# Fitting a minibinder to glutamyl-tRNA amidotransferase

An arginine projects from a helix of the target, a bacterial glutamyl-tRNA amidotransferase, offering a charged tip and a long hydrocarbon stem. It shares the site with methionine, leucine and lysine side chains.

Target sequence: MLHAQLKEDMKTALKAREELRLSTLRGLLSALTNELVAQRRKPDELLEDDGVLSVIKRAVKQRKDSIEQFDKGGRTDLADKEKSEMEILEEYLPTQMSREDIGEAVVRVLETMPNAELRKAGIVVGAVMKELQGNADGAVVKEIVTDKLS

Starting binder, a helical design of 73 residues: SRRRRYRRELIAFIYEARWMFRELFDDVREDGTDEPLDDLRFYARTLYDDTDDPEMKRFTVRLYRPVMRLISQ

Predicted structure:
């Protein structure tokens, strides 16, 4: 179970004195316990794998947003720390699709939409995200769709 | 509410910290060496330094107290 593996990985990081990994995993495990309590479950339960992946994906998204804001504010030092934490969290996610693979999926979806009126960006993005079952970064899908429809 | 969100965050901190200390404290009892005591000391410092919340800091100090007694032997 992923939740139990994360607990063991945190202990391993502690024994190896990997401070960034330790603090990142500790924050994630606290978020998992927070989720259990929000569901009115006991704090010492283990959350199911799909729930754990949802929390990790949310944590990654939050860091992507922070990186963007820190870069806009000229704080690349803080953005770099967020990137390092995000990379640790991403180790636990299924492999994300490449831009090339996403582009191929966008082309396939557009081929099913012969009517130009149906090829509005929002409709195409929605169809692509549904076909890819969430294995693709929505921002990347939107960028590629927008480029293809321009 | 913000008060309910804080309570969940505090509960999460307490349960996570207790789990790790129990794991490391059990290692001390079984190992017979000083390495698990160093792990406990390091983790307590990490917890203490990683939060600005006074309640979490106080909890960390209380959690570490049994370790201090072992070190003093």
């Amino acid at each position: 179970m992923l939740h139990a593996q994360l607990k063991e990985d945190m202990k391993t990081a502690l024994k190896a004195r990997e401070e960034l990994r330790l603090s990142t995993l500790r924050g994630l495990l606290s978020a998992l316990t927070n989720e259990l309590v929000a569901q009115r479950r006991k704090p010492d339960e283990l959350l199911e794998d799909d729930g754990v992946l949802s929390v990790i994906k949310r944590a990654v998204k939050q860091r992507k947003d922070s990186i963007e804001q820190f870069d806009k504010g000229g704080r690349t030092d803080l953005a770099d720390k967020e990137k390092s934490e995000m990379e640790i969290l991403e180790e636990y996610l299924p492999t994300q699709m490449s831009r090339e693979d996403i582009g191929e999926a966008v082309v396939r979806v557009l081929e099913t939409m012969p009517n130009a009126e149906l090829r509005k960006a929002g409709i195409v993005v929605g169809a692509v995200m549904k076909e890819l079952q969430g294995n693709a970064d929505g921002a990347v899908v939107k960028e590629i769709v927008t480029d293809k429809l321009s | 509410s913000r008060r309910r969100r804080y309570r969940r965050e505090l509960i999460a901190f307490i349960y996570e910290a207790r789990w790790m200390f129990r794991e490391l404290f059990d290692d001390v009892r079984e190992d017979g060496t000083d390495e698990p005591l160093d792990d406990l000391r390091f983790y307590a410092r990490t917890l203490y330094d990683d939060t600005d919340d006074p309640e979490m800091k106080r909890f960390t100090v209380r959690l570490y107290r049994p370790v201090m007694r072992l070190i003093s032997q």

All structures and binding effects described here are computed predictions, not laboratory measurements. Each variant is made from the parent, the best design so far, and its changes carry forward only if it ranks higher.

## Variant 1

Problem: What does Y15H, a smaller and more polar ring on binder helix 1, do?

Solution: Predicted affinity is about the same. Binder His15 keeps tyrosine's contacts with target Pro43 and Asp44, reaches Thr33 and hydrogen-bonds to the Pro43 backbone. Extra contacts need not bring a gain.

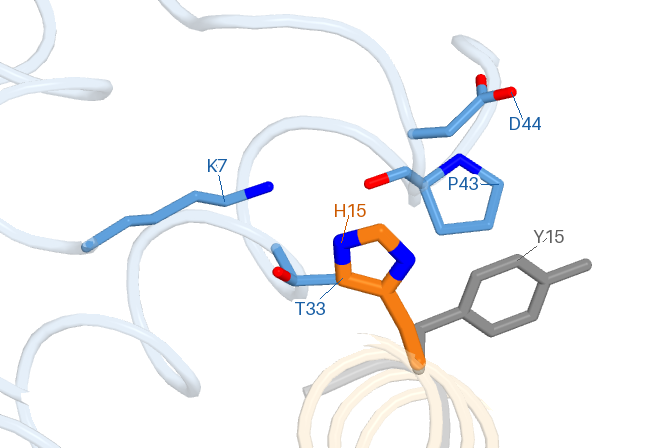
Y15H, with the old side chain gray, the new one orange and target Lys7, Thr33, Pro43 and Asp44 blue. In every panel, a dashed line is a polar contact in that particular model; the text goes by what most predictions agree on, which may be fewer bonds.

## Variant 2

Problem: How does Y15F+E16R+E23S+D38M, spanning binder helices 1 and 2, fare?

Solution: It ranks far lower, and the binder cannot be placed reliably. Serine cannot replace binder Glu23's salt bridge to target Lys11, and Arg16 would bring positive charge to an already basic site. Either could contribute, but neither is isolated.

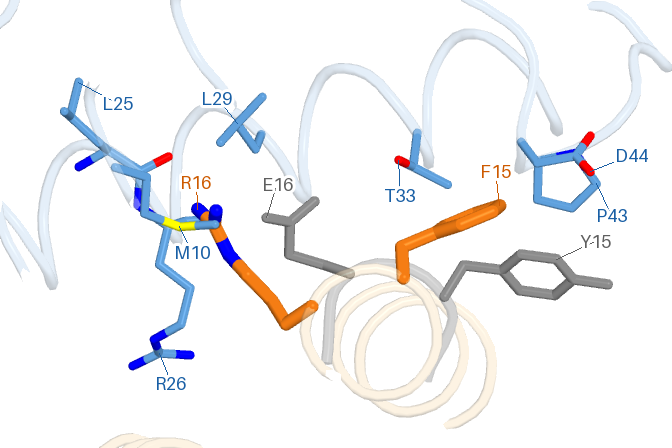
E16R and Y15F overlaid on the parent's pose, near target Met10, Arg26, Leu29 and Pro43.

## Variant 3

Problem: What follows from E9Q+A12R+L24I+D50E, on the same helices?

Solution: Predicted affinity is much lower. Binder Arg12 still meets target Ser30 and Thr33, but binder Arg8 loses target Asn34 and Ala38. Binder Glu50 keeps the salt bridge to target Arg26 without the packing. Replacing a small alanine may crowd helix 1, though the combination obscures the cause.

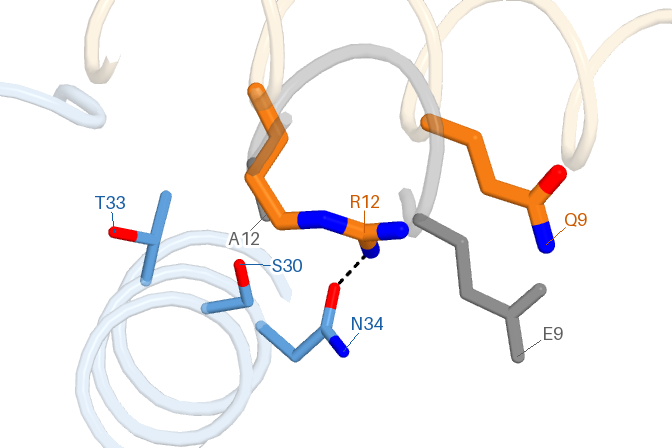
A12R and E9Q with target Ser30, Thr33 and Asn34.

## Variant 4

Problem: What happens when Y15S removes the binder's ring altogether?

Solution: The ranking barely moves. Binder Ser15 trades packing against target Pro43 and Asp44 for a hydrogen bond to the Pro43 backbone, which suggests the ring is dispensable.

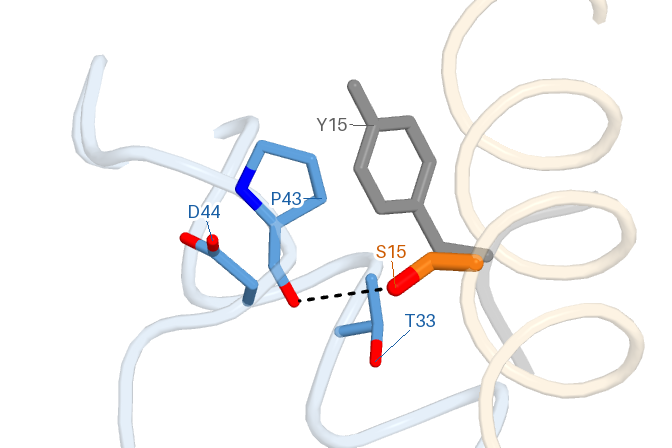
Y15S beside target Thr33, Pro43 and Asp44.

## Variant 5

Problem: Does A12G+F13M+E16D+D50V, on binder helices 1 and 2, help or hurt?

Solution: It is expected to hurt greatly. Binder Gly12 gains a hydrogen bond to target Asn34, and binder Asp16 bonds to target Ser30 and Thr33. However, binder Val50 cannot form the salt bridge to target Arg26. That loss, or glycine's tendency to loosen helices, may outweigh the gains.

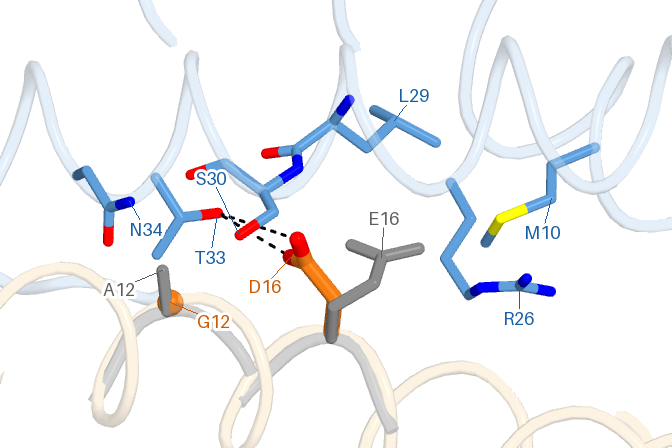
E16D and A12G near target Leu29, Ser30, Thr33 and Asn34.

## Variant 6

Problem: E16V swaps an acid on binder helix 1 for a small hydrophobic residue. What is the effect?

Solution: Predicted affinity is higher, and this variant becomes the parent. Binder Glu16 lay against target Leu29, whereas valine touches both Leu29 and Met10, probably suiting this greasy patch better than a charge. New hydrogen bonds also join binder Thr46 to target Arg26 and binder Asp50 to target Ser23.

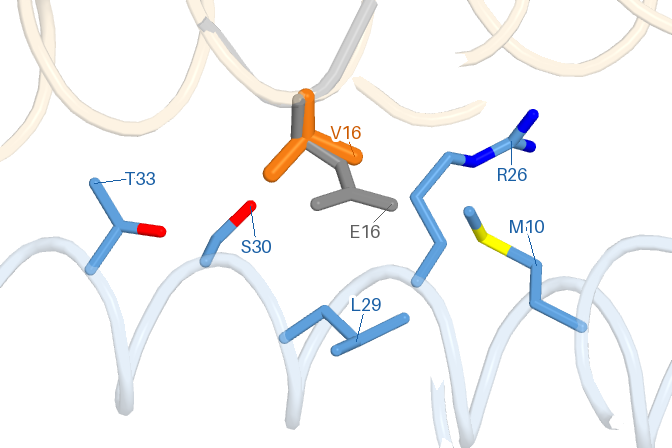
E16V among target Met10, Arg26, Leu29, Ser30 and Thr33.

## Variant 7

Problem: How does Y43R, on binder helix 2, compare with the parent?

Solution: It is expected to reduce affinity sharply, and no dependable binding arrangement emerges. Binder Tyr43 rested against target Leu14, Leu22 and Arg26. Arginine probably covers the leucines poorly while repelling Arg26.

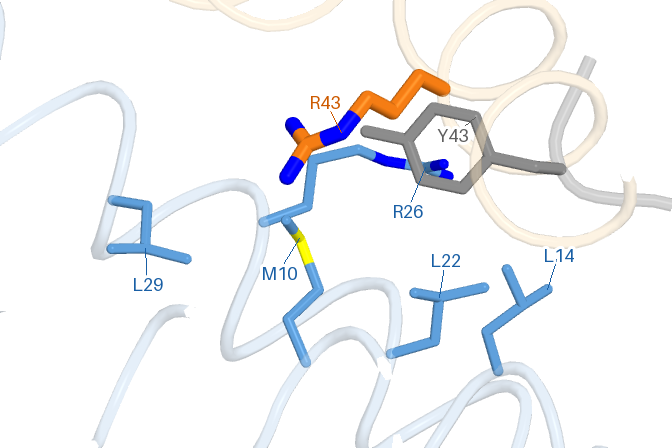
Y43R superimposed on the parent's pose, with target Leu14, Leu22 and Arg26.

## Variant 8

Problem: What does an amide on binder helix 1, introduced by Y15N, do?

Solution: Predicted affinity holds roughly steady. In this parent, binder Tyr15 hydrogen-bonds to target Lys7 and touches Thr33, Pro43 and Asp44. Asparagine keeps only Thr33 and Pro43, so the other contacts appear to add little.

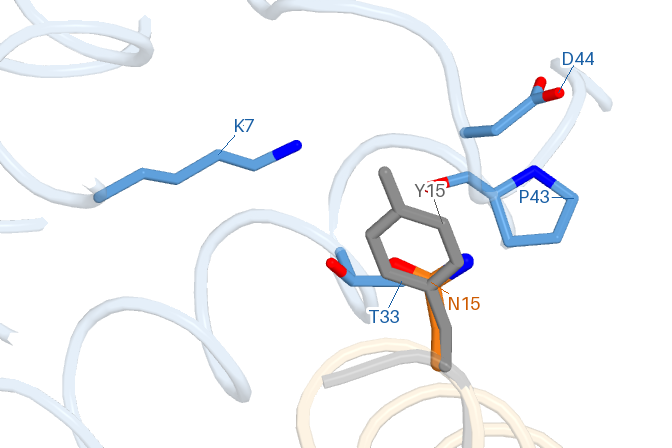
Y15N with target Lys7, Thr33, Pro43 and Asp44.

## Variant 9

Problem: F13Y adds a hydroxyl to a ring on binder helix 1. How does it rank?

Solution: It ranks lower. Either ring only grazes target Ser30, and binder Tyr15 loses a seemingly dispensable contact with target Asp44. The contacts do not explain this result.

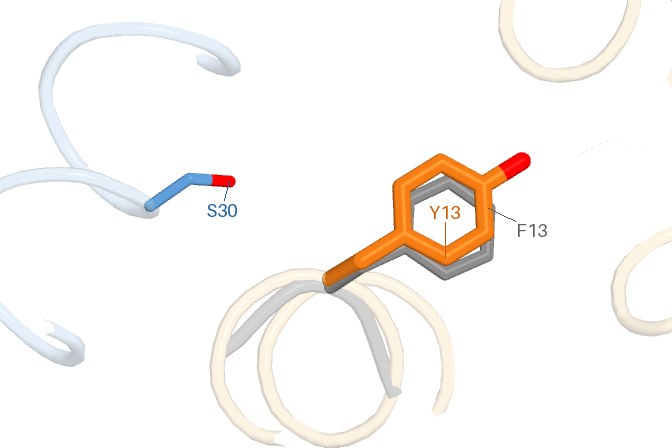
F13Y beside target Ser30.

## Variant 10

Problem: What comes of I11V+V16F+M20L+Y43F, which reshapes hydrophobic side chains on binder helices 1 and 2?

Solution: Predicted affinity is far lower. Binder Phe16 adds contact with target Arg26, but binder Val11 now only brushes target Val37 and Pro43. Binder Leu20 loses target Leu14, and binder Phe43 loses target Leu22 and Arg26. Thinner packing overall is a plausible cause, with no single change to blame.

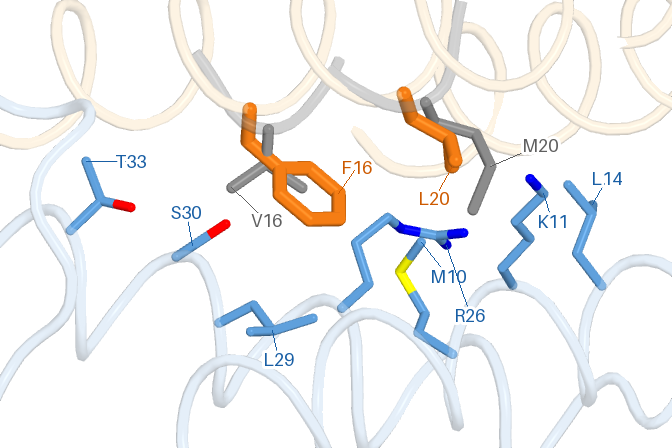
V16F and M20L near target Met10, Lys11, Leu14, Arg26 and Leu29.

## Variant 11

Problem: V16S puts a small polar residue on binder helix 1. What follows?

Solution: The change is expected to hurt. Binder Ser16 scarcely reaches target Met10 and leaves Leu29, and the helix 2 hydrogen bonds that arrived with valine disappear. Valine's advantage therefore seems to involve hydrophobic packing, beyond simply removing a charge.

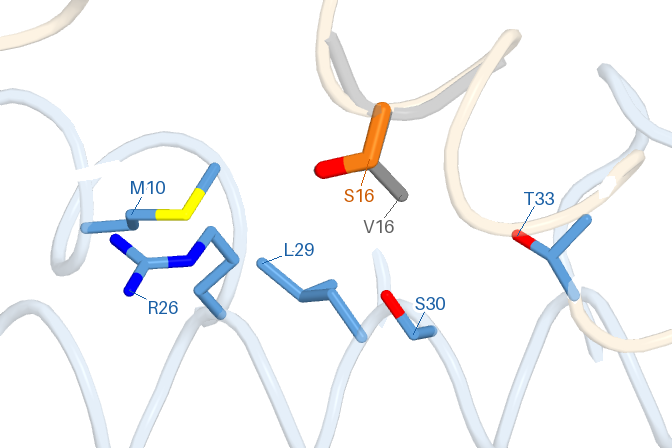
V16S with target Met10, Arg26 and Leu29.

## Variant 12

Problem: How does W19Y, a smaller aromatic on binder helix 1, perform?

Solution: It ranks about level with the parent. Binder Tyr19 gives up tryptophan's contact with target Met10 but still lies against Lys7, which apparently suffices.

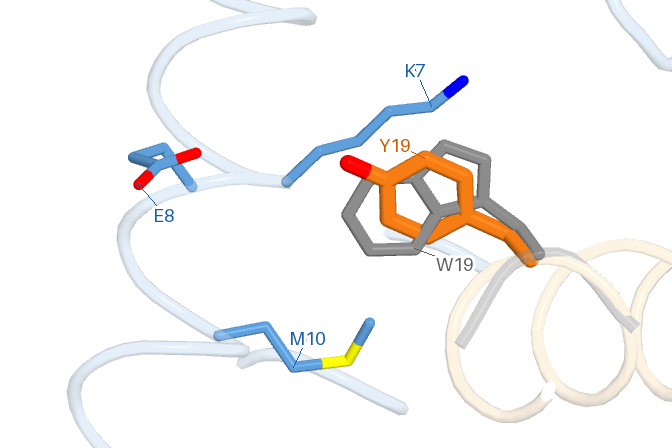
W19Y near target Lys7, Glu8 and Met10.

## Variant 13

Problem: What if W19G removes that side chain?

Solution: Predicted affinity is lower. Binder Trp19 covered target Lys7 and Met10, while glycine makes no lasting contact. Lost packing, a more flexible helix or both could be responsible.

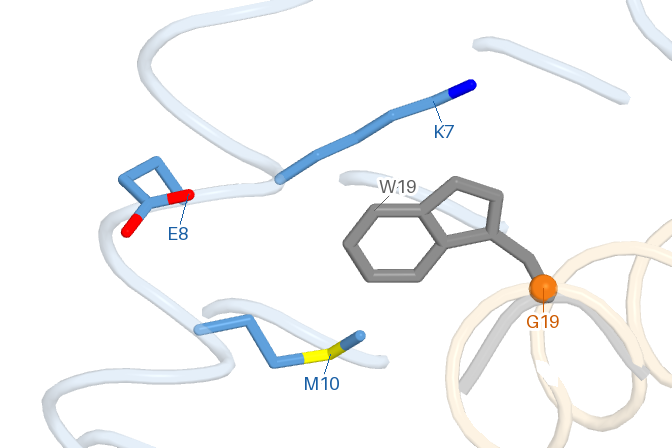
W19G near target Lys7, Glu8 and Met10.

## Variant 14

Problem: How does Y15H+F42R+Y43F+F59A, spread over binder helices 1, 2 and 3, fare?

Solution: It is expected to enhance affinity and becomes the parent. Binder Arg42 keeps phenylalanine's contacts with target Leu14 and Arg17, drops Glu19 and Leu22, and hydrogen-bonds to the Leu14 backbone. Its charge sits close to target Arg17, a repulsion perhaps offset by binder Asp38, which replaces binder Asp39 as that arginine's salt-bridge partner.

Binder Phe43 retains target Leu14 and Arg26, binder His15 keeps only target Pro43, and binder Ala59 stays off the interface. The new backbone bond may help, but no change can be credited alone.

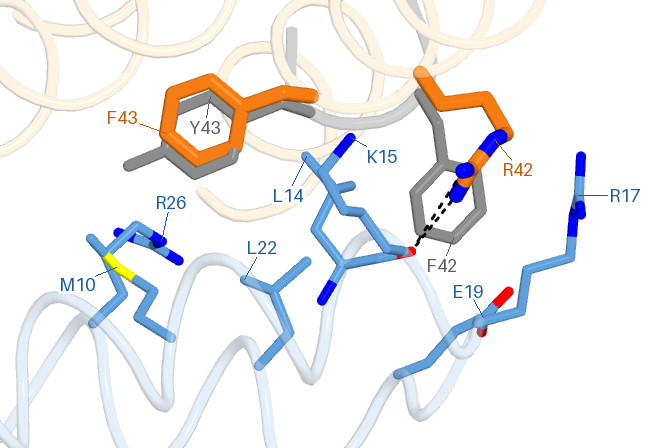
F42R and Y43F among target Leu14, Arg17, Glu19, Leu22 and Arg26.

## Variant 15

Problem: What does L47E, a new acid on binder helix 2, do?

Solution: Predicted affinity is essentially unchanged. Binder Glu47 lies against target Arg26 as leucine did and adds a salt bridge, but binder Asp50 loses its own bridge to that arginine. One partner seems merely to replace another.

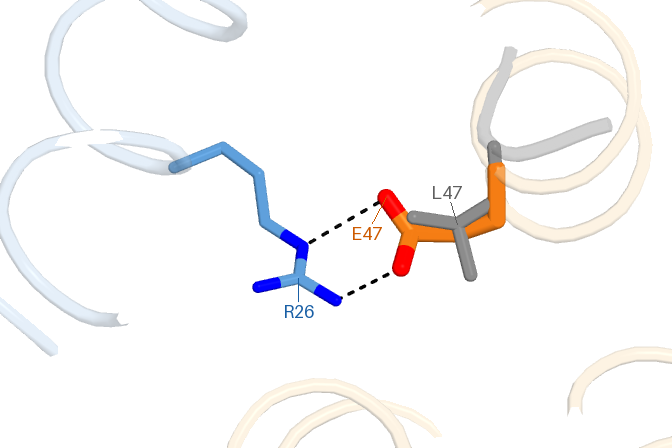
L47E beside target Arg26.

## Variant 16

Problem: E9A trims an acid from binder helix 1. What is the result?

Solution: The ranking stays much the same. Both side chains only skim target Asn34, so there is probably little to gain or lose.

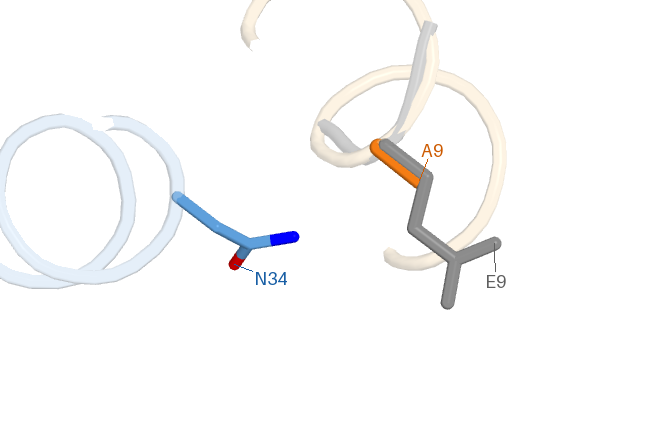
E9A beside target Asn34.

## Variant 17

Problem: D27E lengthens an acid on binder helix 1. How does it compare?

Solution: Little effect on affinity is expected. Binder Glu27 preserves aspartate's salt bridges to target Lys11 and Lys15, suggesting that these flexible lysines accept either length.

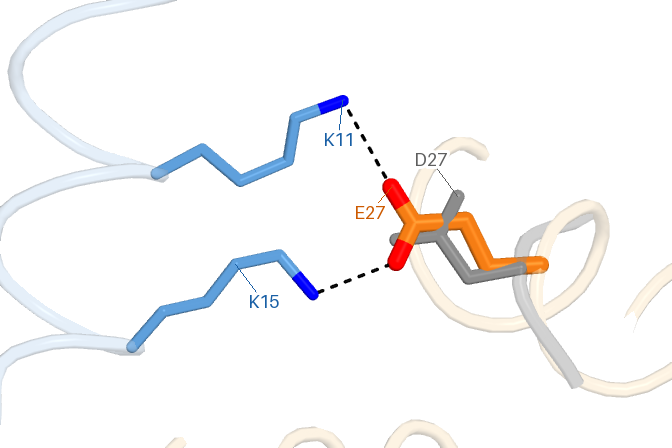
D27E with target Lys11 and Lys15.

## Variant 18

Problem: What is the effect of V16E+W19E+D26G+E55D, on binder helices 1 and 3?

Solution: It is expected to reduce affinity. Binder Glu16 gains a salt bridge to target Lys7 and a hydrogen bond to Thr33 but loses Met10. Binder Glu19 forfeits tryptophan's packing, while binder positions 26 and 55 remain off the interface. Lost hydrophobic cover fits the earlier single changes at 16 and 19, though glycine may also weaken the helix.

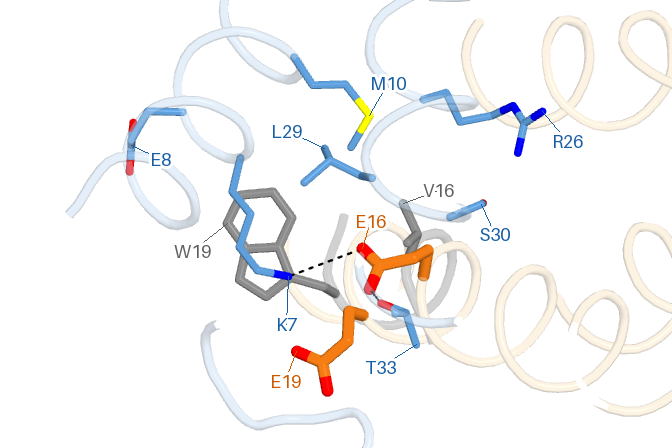
V16E and W19E near target Lys7, Met10, Leu29 and Thr33.

## Variant 19

Problem: How does W19Y behave in the present parent?

Solution: Predicted affinity is again about the same. Here binder Tyr19 touches both target Lys7 and Met10, as tryptophan does, so either ring seems adequate.

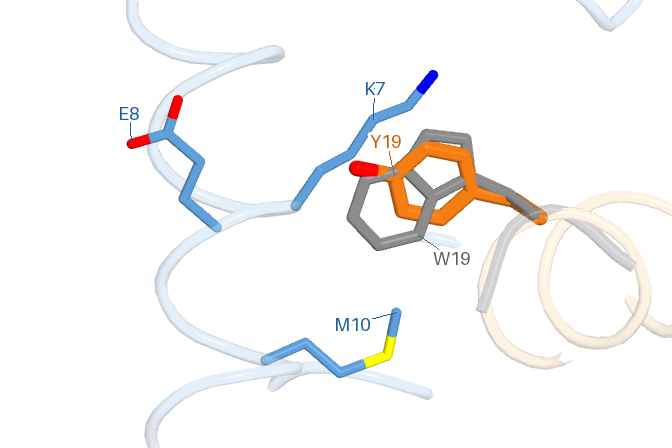
W19Y with target Lys7, Glu8 and Met10.

## What this target wants from a binder

The best design is variant 14, which carries Y15H+E16V+F42R+Y43F+F59A relative to the start. It ranks far higher than the starting binder, and its interface is predicted with confidence.

Final sequence: SRRRRYRRELIAFIHVARWMFRELFDDVREDGTDEPLDDLRRFARTLYDDTDDPEMKRATVRLYRPVMRLISQ

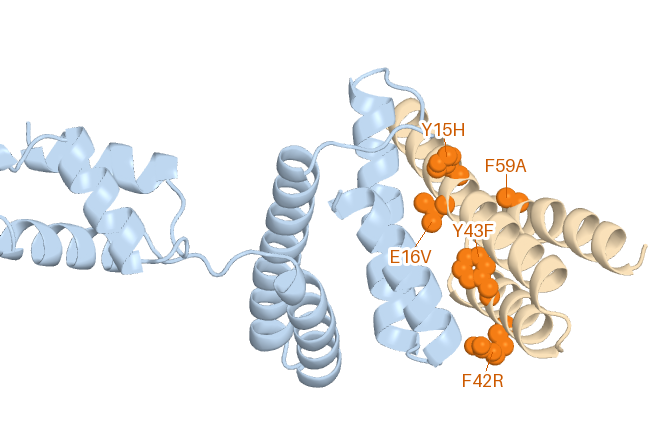
The final complex, with the target pale blue, the binder pale orange and side chains that differ from the start as orange spheres.

The predictions favor a hydrophobic core over target Met10, Leu14 and Leu29. The clearest preferences are a compact nonpolar residue such as valine at binder position 16 and aromatic rings at 19 and 43, the latter spanning target Leu14 and Arg26. Binder Ala12, Met20 and Leu24 add packing, though they are changed only in combinations.

Around that core, the favored design pairs acids with the target's positive charges: binder Glu23, Asp27 and Asp39 with target Lys11 or Lys15, binder Asp38 with target Arg17, and binder Asp50 with target Arg26. Binder Arg8 and Arg42 hydrogen-bond to target Asn34 and the Leu14 backbone, respectively. Binder positions 9, 15 and 47 tolerate the single changes tried, and 27 accepts either acid.

The predictions disfavor arginine at binder position 43, polar residues at 16, glycine at 19 and tyrosine at 13. They also give little reason to trade core packing for extra hydrogen bonds or salt bridges.